Substitutions in an antibody Fv modelled against a Streptomyces cupin protein

The starting design was an antibody Fv that sat on the loops of a cupin type-2 domain-containing protein from Streptomyces, mainly through its heavy chain. Every structure and outcome described here was computed, and none was measured. Numbering is sequential along each chain.

Target: MGGQQATVRTAGARKPSAPAGRKIVIPPGGCTGWHYHRVRLDAVVLAGTLTRVLHDGTIAVHRAGTAFVEPAGIRHLHLGHNLGSEPVVLHVTPALPPGTPFSIPAPAPHGVTPAVCREHAGEPVPPG

Starting design: VH: QVQLVQSGAEVKKPGASVKVSCKGSGYTFAESYMHWVRQAPGQRLEWIGEIYPETGHTKYNQKFKGRVTLTVDISASTAYMELSSLRSEDTAVYYCARNGLDLDYNYLDIWGQGTLVTVSS VL: DVVMTQSPLSLPVTPGEPASISCRSSQSLLYIPGNSLLNWYLQKPGQSPQLLIYGVSNRDSGVPDRFSGSGSGTDFTLKISRVEAEDVGVYYCMQTRYFPYTFGQGTKVEIK

Computed backbone of the complex, before any changes:
Amino acid sequence: MGGQQATVRTAGARKPSAPAGRKIVIPPGGCTGWHYHRVRLDAVVLAGTLTRVLHDGTIAVHRAGTAFVEPAGIRHLHLGHNLGSEPVVLHVTPALPPGTPFSIPAPAPHGVTPAVCREHAGEPVPPG
Amino acid sequence: QVQLVQSGAEVKKPGASVKVSCKGSGYTFAESYMHWVRQAPGQRLEWIGEIYPETGHTKYNQKFKGRVTLTVDISASTAYMELSSLRSEDTAVYYCARNGLDLDYNYLDIWGQGTLVTVSS
Amino acid sequence: DVVMTQSPLSLPVTPGEPASISCRSSQSLLYIPGNSLLNWYLQKPGQSPQLLIYGVSNRDSGVPDRFSGSGSGTDFTLKISRVEAEDVGVYYCMQTRYFPYTFGQGTKVEIK
């Protein structure tokens, strides 16, 4: 469980203030690769514009200052791609226990055209 | 306890539409995929499609593309399958089924009781 | 579409004896390491299908340990170590690696 008790609720209309999280940076042209998470994640775009490709090929575009949810499980495979010229910076909660993988890599979903991107996924910002 | 309870049997004429409901209880309806599967008499099970209630996102077996529509009413914890332009070949038992909860696998763990749809002239 | 082929299609058994059902897929079902997306269901007479085993070998809650699954890639087996009268019905394998999800033809297990 991240931080001092998820407050009254997860990220939604307000940015998370209590749970510890991590920052993910995706350089211009970079992408996360296809993956899923074993925990439902709340994300806030701090900088740049993130383009997400979902398991069914749906494109979702998230600008700085907006939030989104990544549901848990293999049924919610997705890919994040930075199509812009500036870094994409995400703040993602909750933080995971040490030794818990942040994401599980997986092949692109069947019937979804693979994204063409530089393959190195965004890297976590070290705890500061 | 987790349950999926479907609407009752339907008799339809060719060319009509049918809408089958599936009410879920005992779990977080919005956060689990709902699937629809049918079984014609003496035939194997056939996957029709799926819907993720929280977002309304769907995926359909292309065999049914253009004739099937999956929807949900989250406030009623109910999923719907509508099949249009019915043919005699659509006579089958239609099931809803929930995606299982083990996050590393993809499977149907709880099934509704089935709804017989009979298409006859 | 991925074709799922079961063998045998009819399996008469004597209670207390073992039974084995084969399922073969036309494409590998291996998705991530250690995870093939192959499931087993039992449809008892007059009932809805019920989950037995998911992900090749994981028994669903409440499923007796006389049921076991094995296999990888394209070849999978369901075993019943000691068949009981309540095990009669049609057994289906199902793949969930590729859309559309597909089922095998079914194996009818019945008491002889």
């Amino acid at each position: 469980m991240g931080g001092q008790q998820a407050t009254v609720r997860t990220a939604g209309a307000r940015k998370p203030s209590a749970p510890a999280g991590r920052k993910i940076v995706i350089p211009p042209g970079g992408c996360t690769g296809w993956h899923y998470h074993r925990v439902r994640l709340d994300a806030v775009v701090l900088a740049g514009t993130l383009t997400r490709v979902l398991h069914d090929g749906t494109i979702a575009v998230h600008r700085a200052g907006t939030a989104f949810v990544e549901p848990a499980g293999i049924r919610h495979l997705h890919l994040g791609h930075n199509l812009g010229s500036e870094p994409v910076v995400l703040h993602v909660t909750p933080a995971l226990p040490p030794g818990t993988p942040f994401s599980i890599p997986a092949p692109a979903p069947h019937g979804v055209t693979p994204a063409v991107c530089r393959e190195h996924a965004g890297e976590p910002v070290p705890p500061g | 306890q987790v349950q999926l309870v479907q609407s009752g049997a339907e008799v339809k004429k060719p060319g009509a539409s049918v809408k089958v409901s599936c009410k879920g209880s005992g779990y977080t309806f919005a956060e689990s995929y709902m699937h629809w599967v049918r079984q014609a008499p003496g035939q194997r099970l056939e996957w029709i499609g799926e819907i993720y209630p929280e977002t309304g996102h769907t995926k359909y077996n292309q065999k049914f593309k253009g004739r099937v529509t999956l929807t949900v009413d989250i406030s009623a914890s109910t999923a719907y399958m509508e099949l249009s332009s019915l043919r005699s070949e659509d006579t089958a038992v239609y099931y809803c089924a929930r995606n299982g909860l083990d996050l590393d696998y993809n499977y149907l763990d709880i099934w509704g009781q089935g709804t017989l749809v009979t298409v006859s002239s | 579409d991925v074709v799922m082929t079961q063998s045998p299609l009819s399996l008469p058994v004597t209670p207390g004896e073992p039974a084995s059902i084969s399922c073969r897929s036309s494409q590998s079902l291996l998705y991530i390491p250690g995870n093939s997306l192959l499931n087993w269901y039992l449809q008892k007479p007059g009932q809805s299908p019920q989950l037995l085993i998911y992900g090749v070998s994981n028994r669903d809650s409440g499923v007796p340990d006389r049921f076991s699954g094995s296999g990888s890639g394209t070849d999978f087996t369901l075993k019943i170590s000691r068949v009981e009268a309540e095990d009669v019905g049609v057994y289906y394998c199902m793949q969930t690696r590729y859309f559309p999800y597909t089922f095998g033809q079914g194996t009818k297990v019945e008491i002889k």

Acidic heavy-chain residues formed salt bridges with three target arginines: Asp104 with Arg38, Glu31 and Glu54 with Arg40, and Glu50 with Arg75. Heavy-chain Tyr33 and Tyr52 lay against target His76, while the light chain reached target Ile74, Ala106, Pro107 and His110.

Step 1 made heavy-chain Asp104Val, replacing an aspartate that hydrogen-bonded to target Tyr36 and paired with Arg38. The variant was far inferior to the start by the score and could not be placed reliably on the target. Valine can make neither polar interaction, which probably explained the drop.

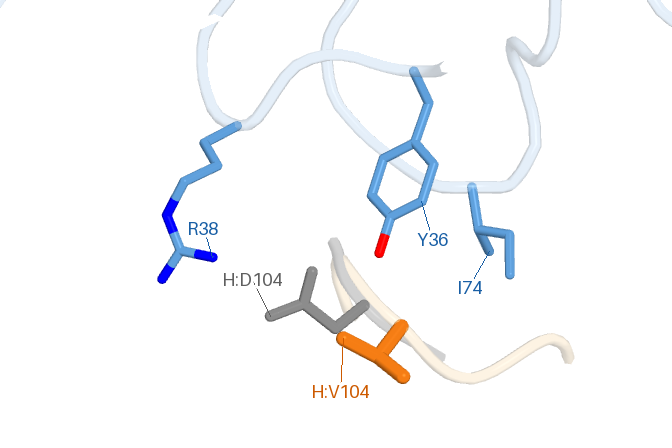
Heavy-chain Asp104Val beside target Tyr36, Arg38 and Ile74, with the old side chain gray, the new one orange and target residues blue. Dashes in these pictures mark polar contacts in a single prediction; the text counts only contacts that most of the models share.

Step 2 made heavy-chain Leu103Glu. The leucine rested against target Arg38, Ala72 and Gly73 and shared a backbone hydrogen bond with Ile74. Superior by the score, this variant became the current lead. Glutamate kept those contacts, although heavy-chain Tyr33 lost its bond to the target Arg75 backbone and heavy-chain His57 left target Thr58. A negative charge near Arg38 may have helped, but no new salt bridge appeared.

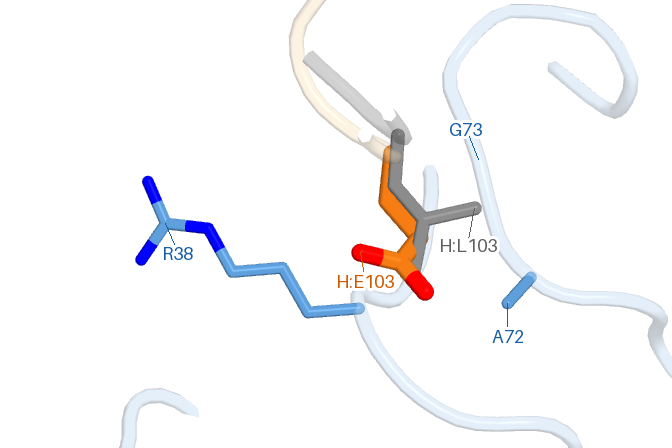
Heavy-chain Leu103Glu with target Arg38, Ala72 and Gly73.

Step 3 combined heavy-chain Tyr33Glu with light-chain Leu37Val. The tyrosine had touched target Arg75, and the leucine target Ile74. The pair scored as far inferior to the current lead and gave no dependable pose. Both substitutions removed nonpolar surface, but their effects could not be separated.

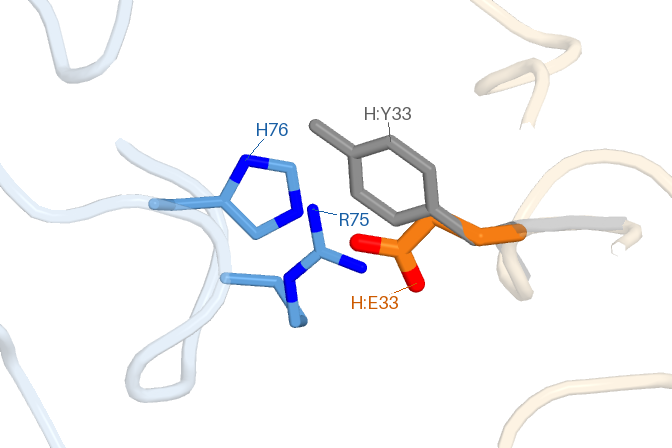
Heavy-chain Tyr33Glu, laid onto the earlier design's pose, with target Arg75 and His76.

In step 4, heavy-chain Tyr52Leu replaced the ring lying against target His76. The result was far inferior by the score, and its placement was uncertain. A branched aliphatic side chain was probably a poor substitute for a flat ring against the histidine.

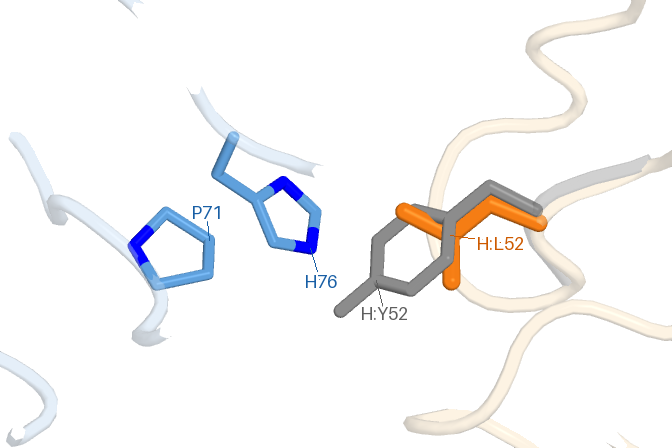
Heavy-chain Tyr52Leu, laid onto the earlier design's pose, with target Pro71 and His76.

Step 5 made heavy-chain Glu103Phe/Tyr105His. The glutamate had contacted target Arg38, Ala72 and Gly73, whereas the tyrosine only grazed Ile74. This variant was superior by the score, and both substitutions were carried forward. Each new residue kept its predecessor's contacts. Elsewhere, heavy-chain Glu31, Tyr33 and Tyr52 gained packing against target Arg40, His76 and Pro71, respectively, while heavy-chain Asn99 left target Arg75. The heavy chain may have settled more closely, though neither substitution could be credited alone.

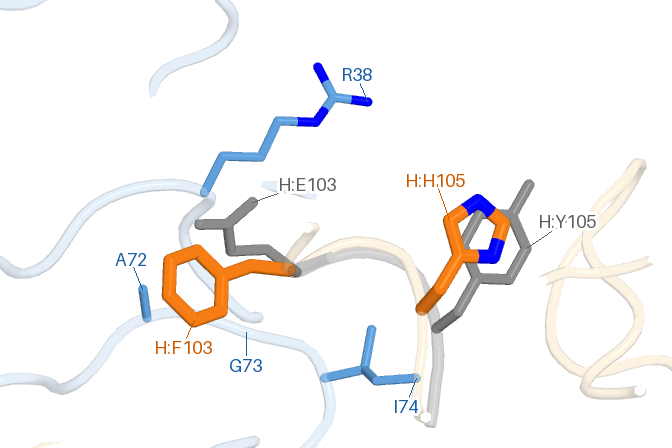
Heavy-chain Glu103Phe/Tyr105His with target Arg38, Ala72, Gly73 and Ile74.

Step 6, heavy-chain Glu31Gln, neutralized a residue that lay against target Arg40 and formed a salt bridge with it. The score was essentially unchanged, and the current lead was retained. Glutamine kept the packing without the bridge, suggesting that this charge pair contributed little.

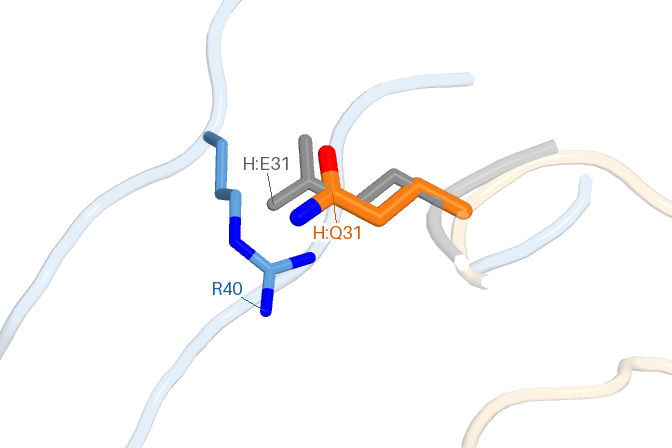
Heavy-chain Glu31Gln with target Arg40.

Step 7 made light-chain Phe99Thr, where the ring had only brushed target Arg75. The variant scored about level with the current lead and was not kept. Threonine made no persistent contact, and heavy-chain Asn99 gained a hydrogen bond to target Arg75. The ring thus appeared dispensable.

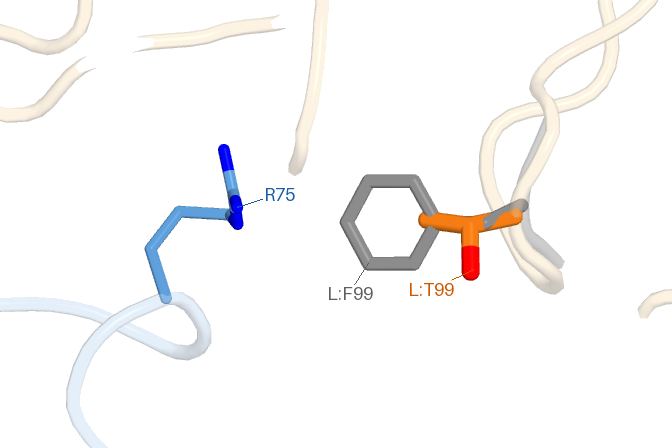
Light-chain Phe99Thr with target Arg75.

Step 8 paired heavy-chain Tyr52Arg with light-chain Phe99Tyr. The tyrosine had covered target Pro71 and His76, and the phenylalanine lay at the edge of Arg75. By the score, the pair was inferior. Light-chain Tyr99 hydrogen-bonded to target Arg75, but heavy-chain Arg52 scarcely reached the former partners, and heavy-chain Glu31 lost target Arg40. Losing a ring and adding positive charge near an arginine-rich surface may have outweighed the new bond.

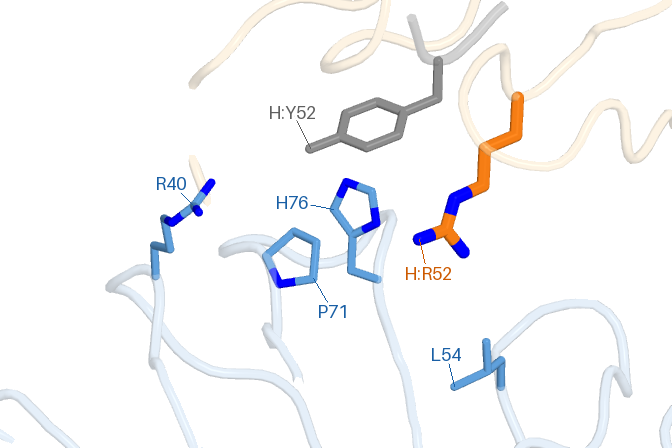
Heavy-chain Tyr52Arg with target Arg40, Leu54, Pro71 and His76.

In step 9, heavy-chain Tyr33Trp enlarged the ring resting on target Arg75 and His76. It proved far inferior by the score, with no reliable pose. Aromatic character alone was not enough, perhaps because the larger indole did not fit.

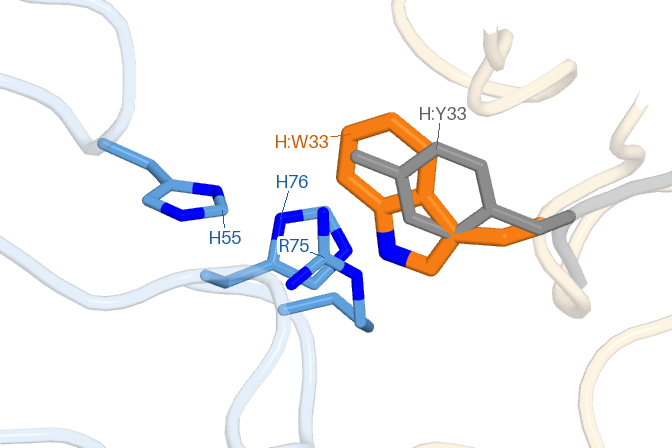
Heavy-chain Tyr33Trp with target His55, Arg75 and His76.

Step 10 made heavy-chain Asp104Tyr at the residue linking target Tyr36 and Arg38. The score marked it as far inferior, and no trustworthy complex emerged. Tyrosine can form hydrogen bonds, but its bulk and lack of charge probably suited this site poorly.

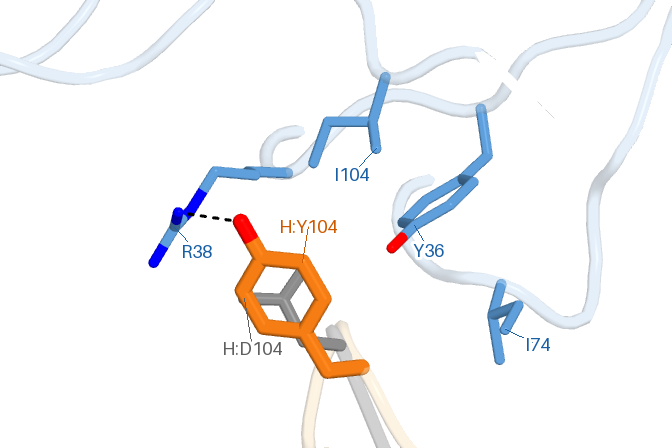
Heavy-chain Asp104Tyr with target Tyr36, Arg38, Ile74 and Ile104.

Step 11, light-chain Tyr31Val, replaced a ring spanning target Ile74 and Ala106. The variant was inferior by the score. Valine touched only Ile74, and the heavy chain lost some packing, although its Tyr33 gained a hydrogen bond to target His76. Valine was probably too short to cover this nonpolar patch.

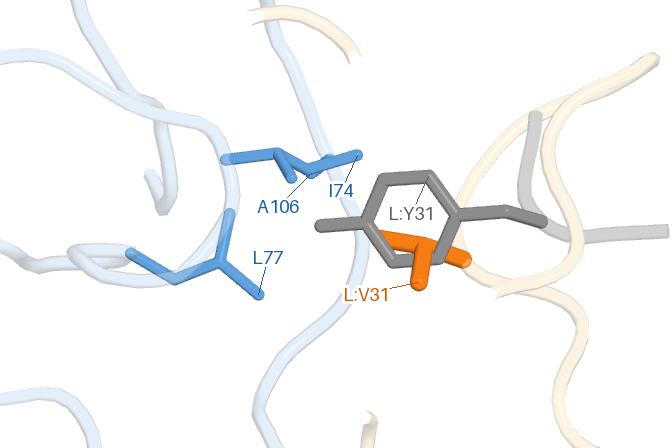
Light-chain Tyr31Val with target Ile74, Leu77 and Ala106.

Step 12, light-chain Tyr31Phe, removed the hydroxyl from the same ring on target Ile74 and Ala106. The variant was superior by the score and became the current lead. Phenylalanine kept both contacts and added target Leu77 and Pro107. Without a polar tip to accommodate, the ring could presumably lie more fully against these hydrophobic residues.

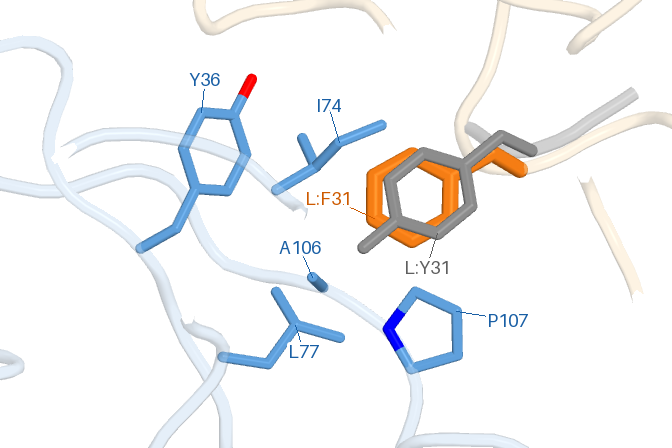
Light-chain Tyr31Phe with target Tyr36, Ile74, Leu77, Ala106 and Pro107.

Step 13 combined heavy-chain Phe103Leu with light-chain Ile32Pro. The phenylalanine had lain on target Arg38, Ala72 and Gly73, and the isoleucine on Ala106. This combination scored as inferior. Leucine preserved the phenylalanine's contacts, proline touched target Pro107 instead of Ala106, and heavy-chain Asp104 lost its packing against target Arg38. Either the smaller leucine or the backbone constraint of proline could have been responsible.

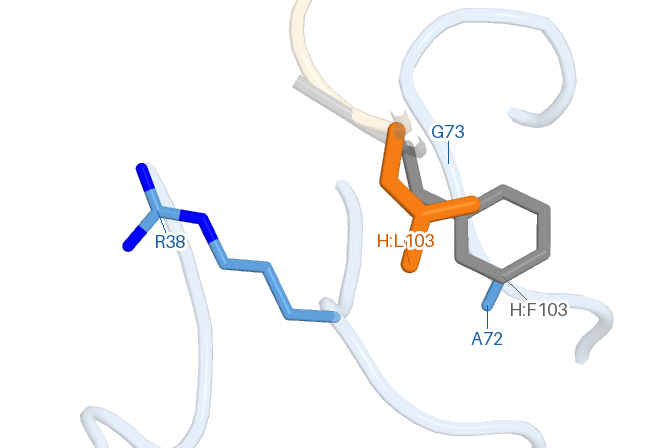
Heavy-chain Phe103Leu with target Arg38, Ala72 and Gly73.

Step 14 made heavy-chain Asp104Gln, exchanging the acid at target Tyr36 and Arg38 for a longer, neutral amide. The outcome was far inferior by the score. Glutamine still hydrogen-bonded to Tyr36 and touched Arg38, but the salt bridge was gone. Together with the valine and tyrosine results, this pointed to charge as the likely requirement.

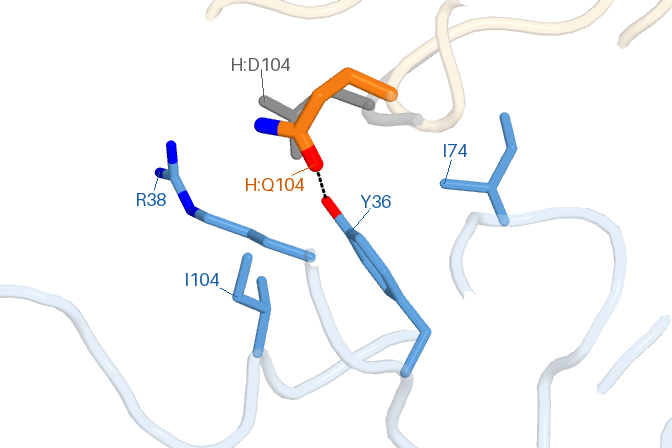
Heavy-chain Asp104Gln with target Tyr36, Arg38, Ile74 and Ile104.

Step 15 made heavy-chain Tyr33Glu/Tyr52Phe. Both tyrosines had contacted target His76, and Tyr33 also Arg75. The variant was inferior to the current lead by the score. Glutamate formed a salt bridge with target Arg75 and a hydrogen bond to His76, phenylalanine lay against Pro71 and His76, and heavy-chain Glu31 lost its bridge to target Arg40. The new polar contacts may not have repaid the loss of the Tyr33 ring, although the two substitutions were not tested apart.

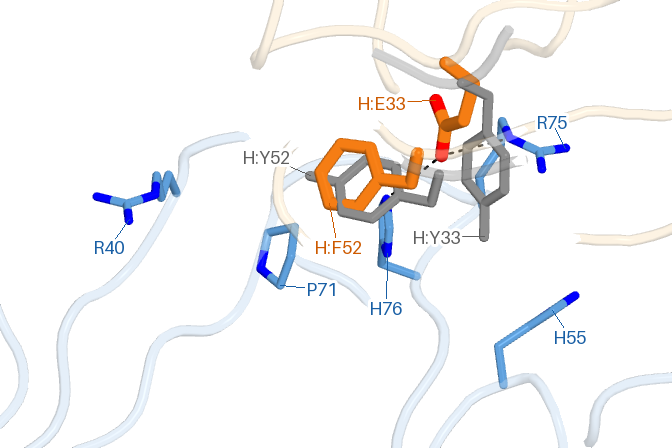
Heavy-chain Tyr33Glu/Tyr52Phe with target Arg40, His55, Pro71, Arg75 and His76.

In step 16, heavy-chain Glu54Arg reversed the charge of a residue paired with target Arg40. The score was comparable, so the current lead stood. The new arginine found no lasting partner, and heavy-chain Glu31 also lost its bridge to Arg40. Both bridges therefore seemed to add little, possibly because they were exposed to solvent.

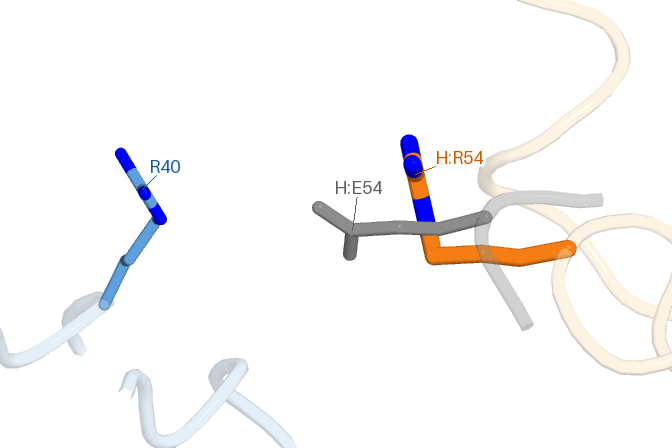
Heavy-chain Glu54Arg with target Arg40.

Step 17 made light-chain Phe31Leu, replacing the ring on target Ile74, Leu77, Ala106 and Pro107. By the score, leucine was inferior. Like valine, it reached only Ile74, suggesting that the patch called for a broad ring as well as hydrophobicity.

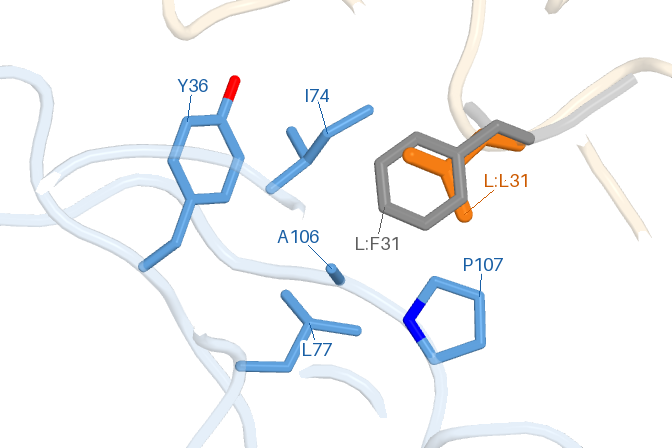
Light-chain Phe31Leu with target Tyr36, Ile74, Leu77, Ala106 and Pro107.

The best design overall was that of step 12, which differed from the start by heavy-chain Leu103Phe/Tyr105His and light-chain Tyr31Phe. It was far superior to the start by the score, and its interface was predicted with moderate confidence.

Final design: VH: QVQLVQSGAEVKKPGASVKVSCKGSGYTFAESYMHWVRQAPGQRLEWIGEIYPETGHTKYNQKFKGRVTLTVDISASTAYMELSSLRSEDTAVYYCARNGLDFDHNYLDIWGQGTLVTVSS VL: DVVMTQSPLSLPVTPGEPASISCRSSQSLLFIPGNSLLNWYLQKPGQSPQLLIYGVSNRDSGVPDRFSGSGSGTDFTLKISRVEAEDVGVYYCMQTRYFPYTFGQGTKVEIK

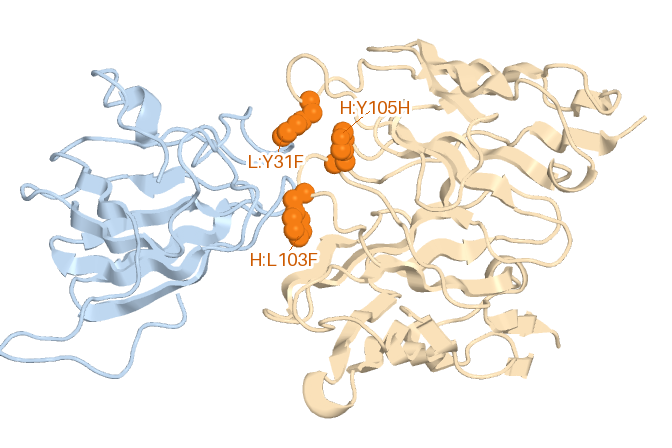
The whole final complex, with the target pale blue, the binder pale orange and side chains that differ from the start as orange spheres.

Against this target, the predictions favored aspartate at heavy-chain 104, facing target Tyr36 and Arg38, and phenylalanine at light-chain 31, covering the patch of target Ile74, Leu77, Ala106 and Pro107. They also favored keeping heavy-chain Tyr33 and Tyr52 around target His76. Heavy-chain 103 held its backbone bond to target Ile74 with every residue tried, and scored best as phenylalanine alongside heavy-chain His105. The bridge from heavy-chain Glu50 to target Arg75 persisted but went untested, while the bridges to target Arg40 and the ring at light-chain 99 appeared optional. The predictions argued against neutralizing heavy-chain Asp104, enlarging heavy-chain Tyr33, or giving up the rings at heavy-chain 52 and light-chain 31.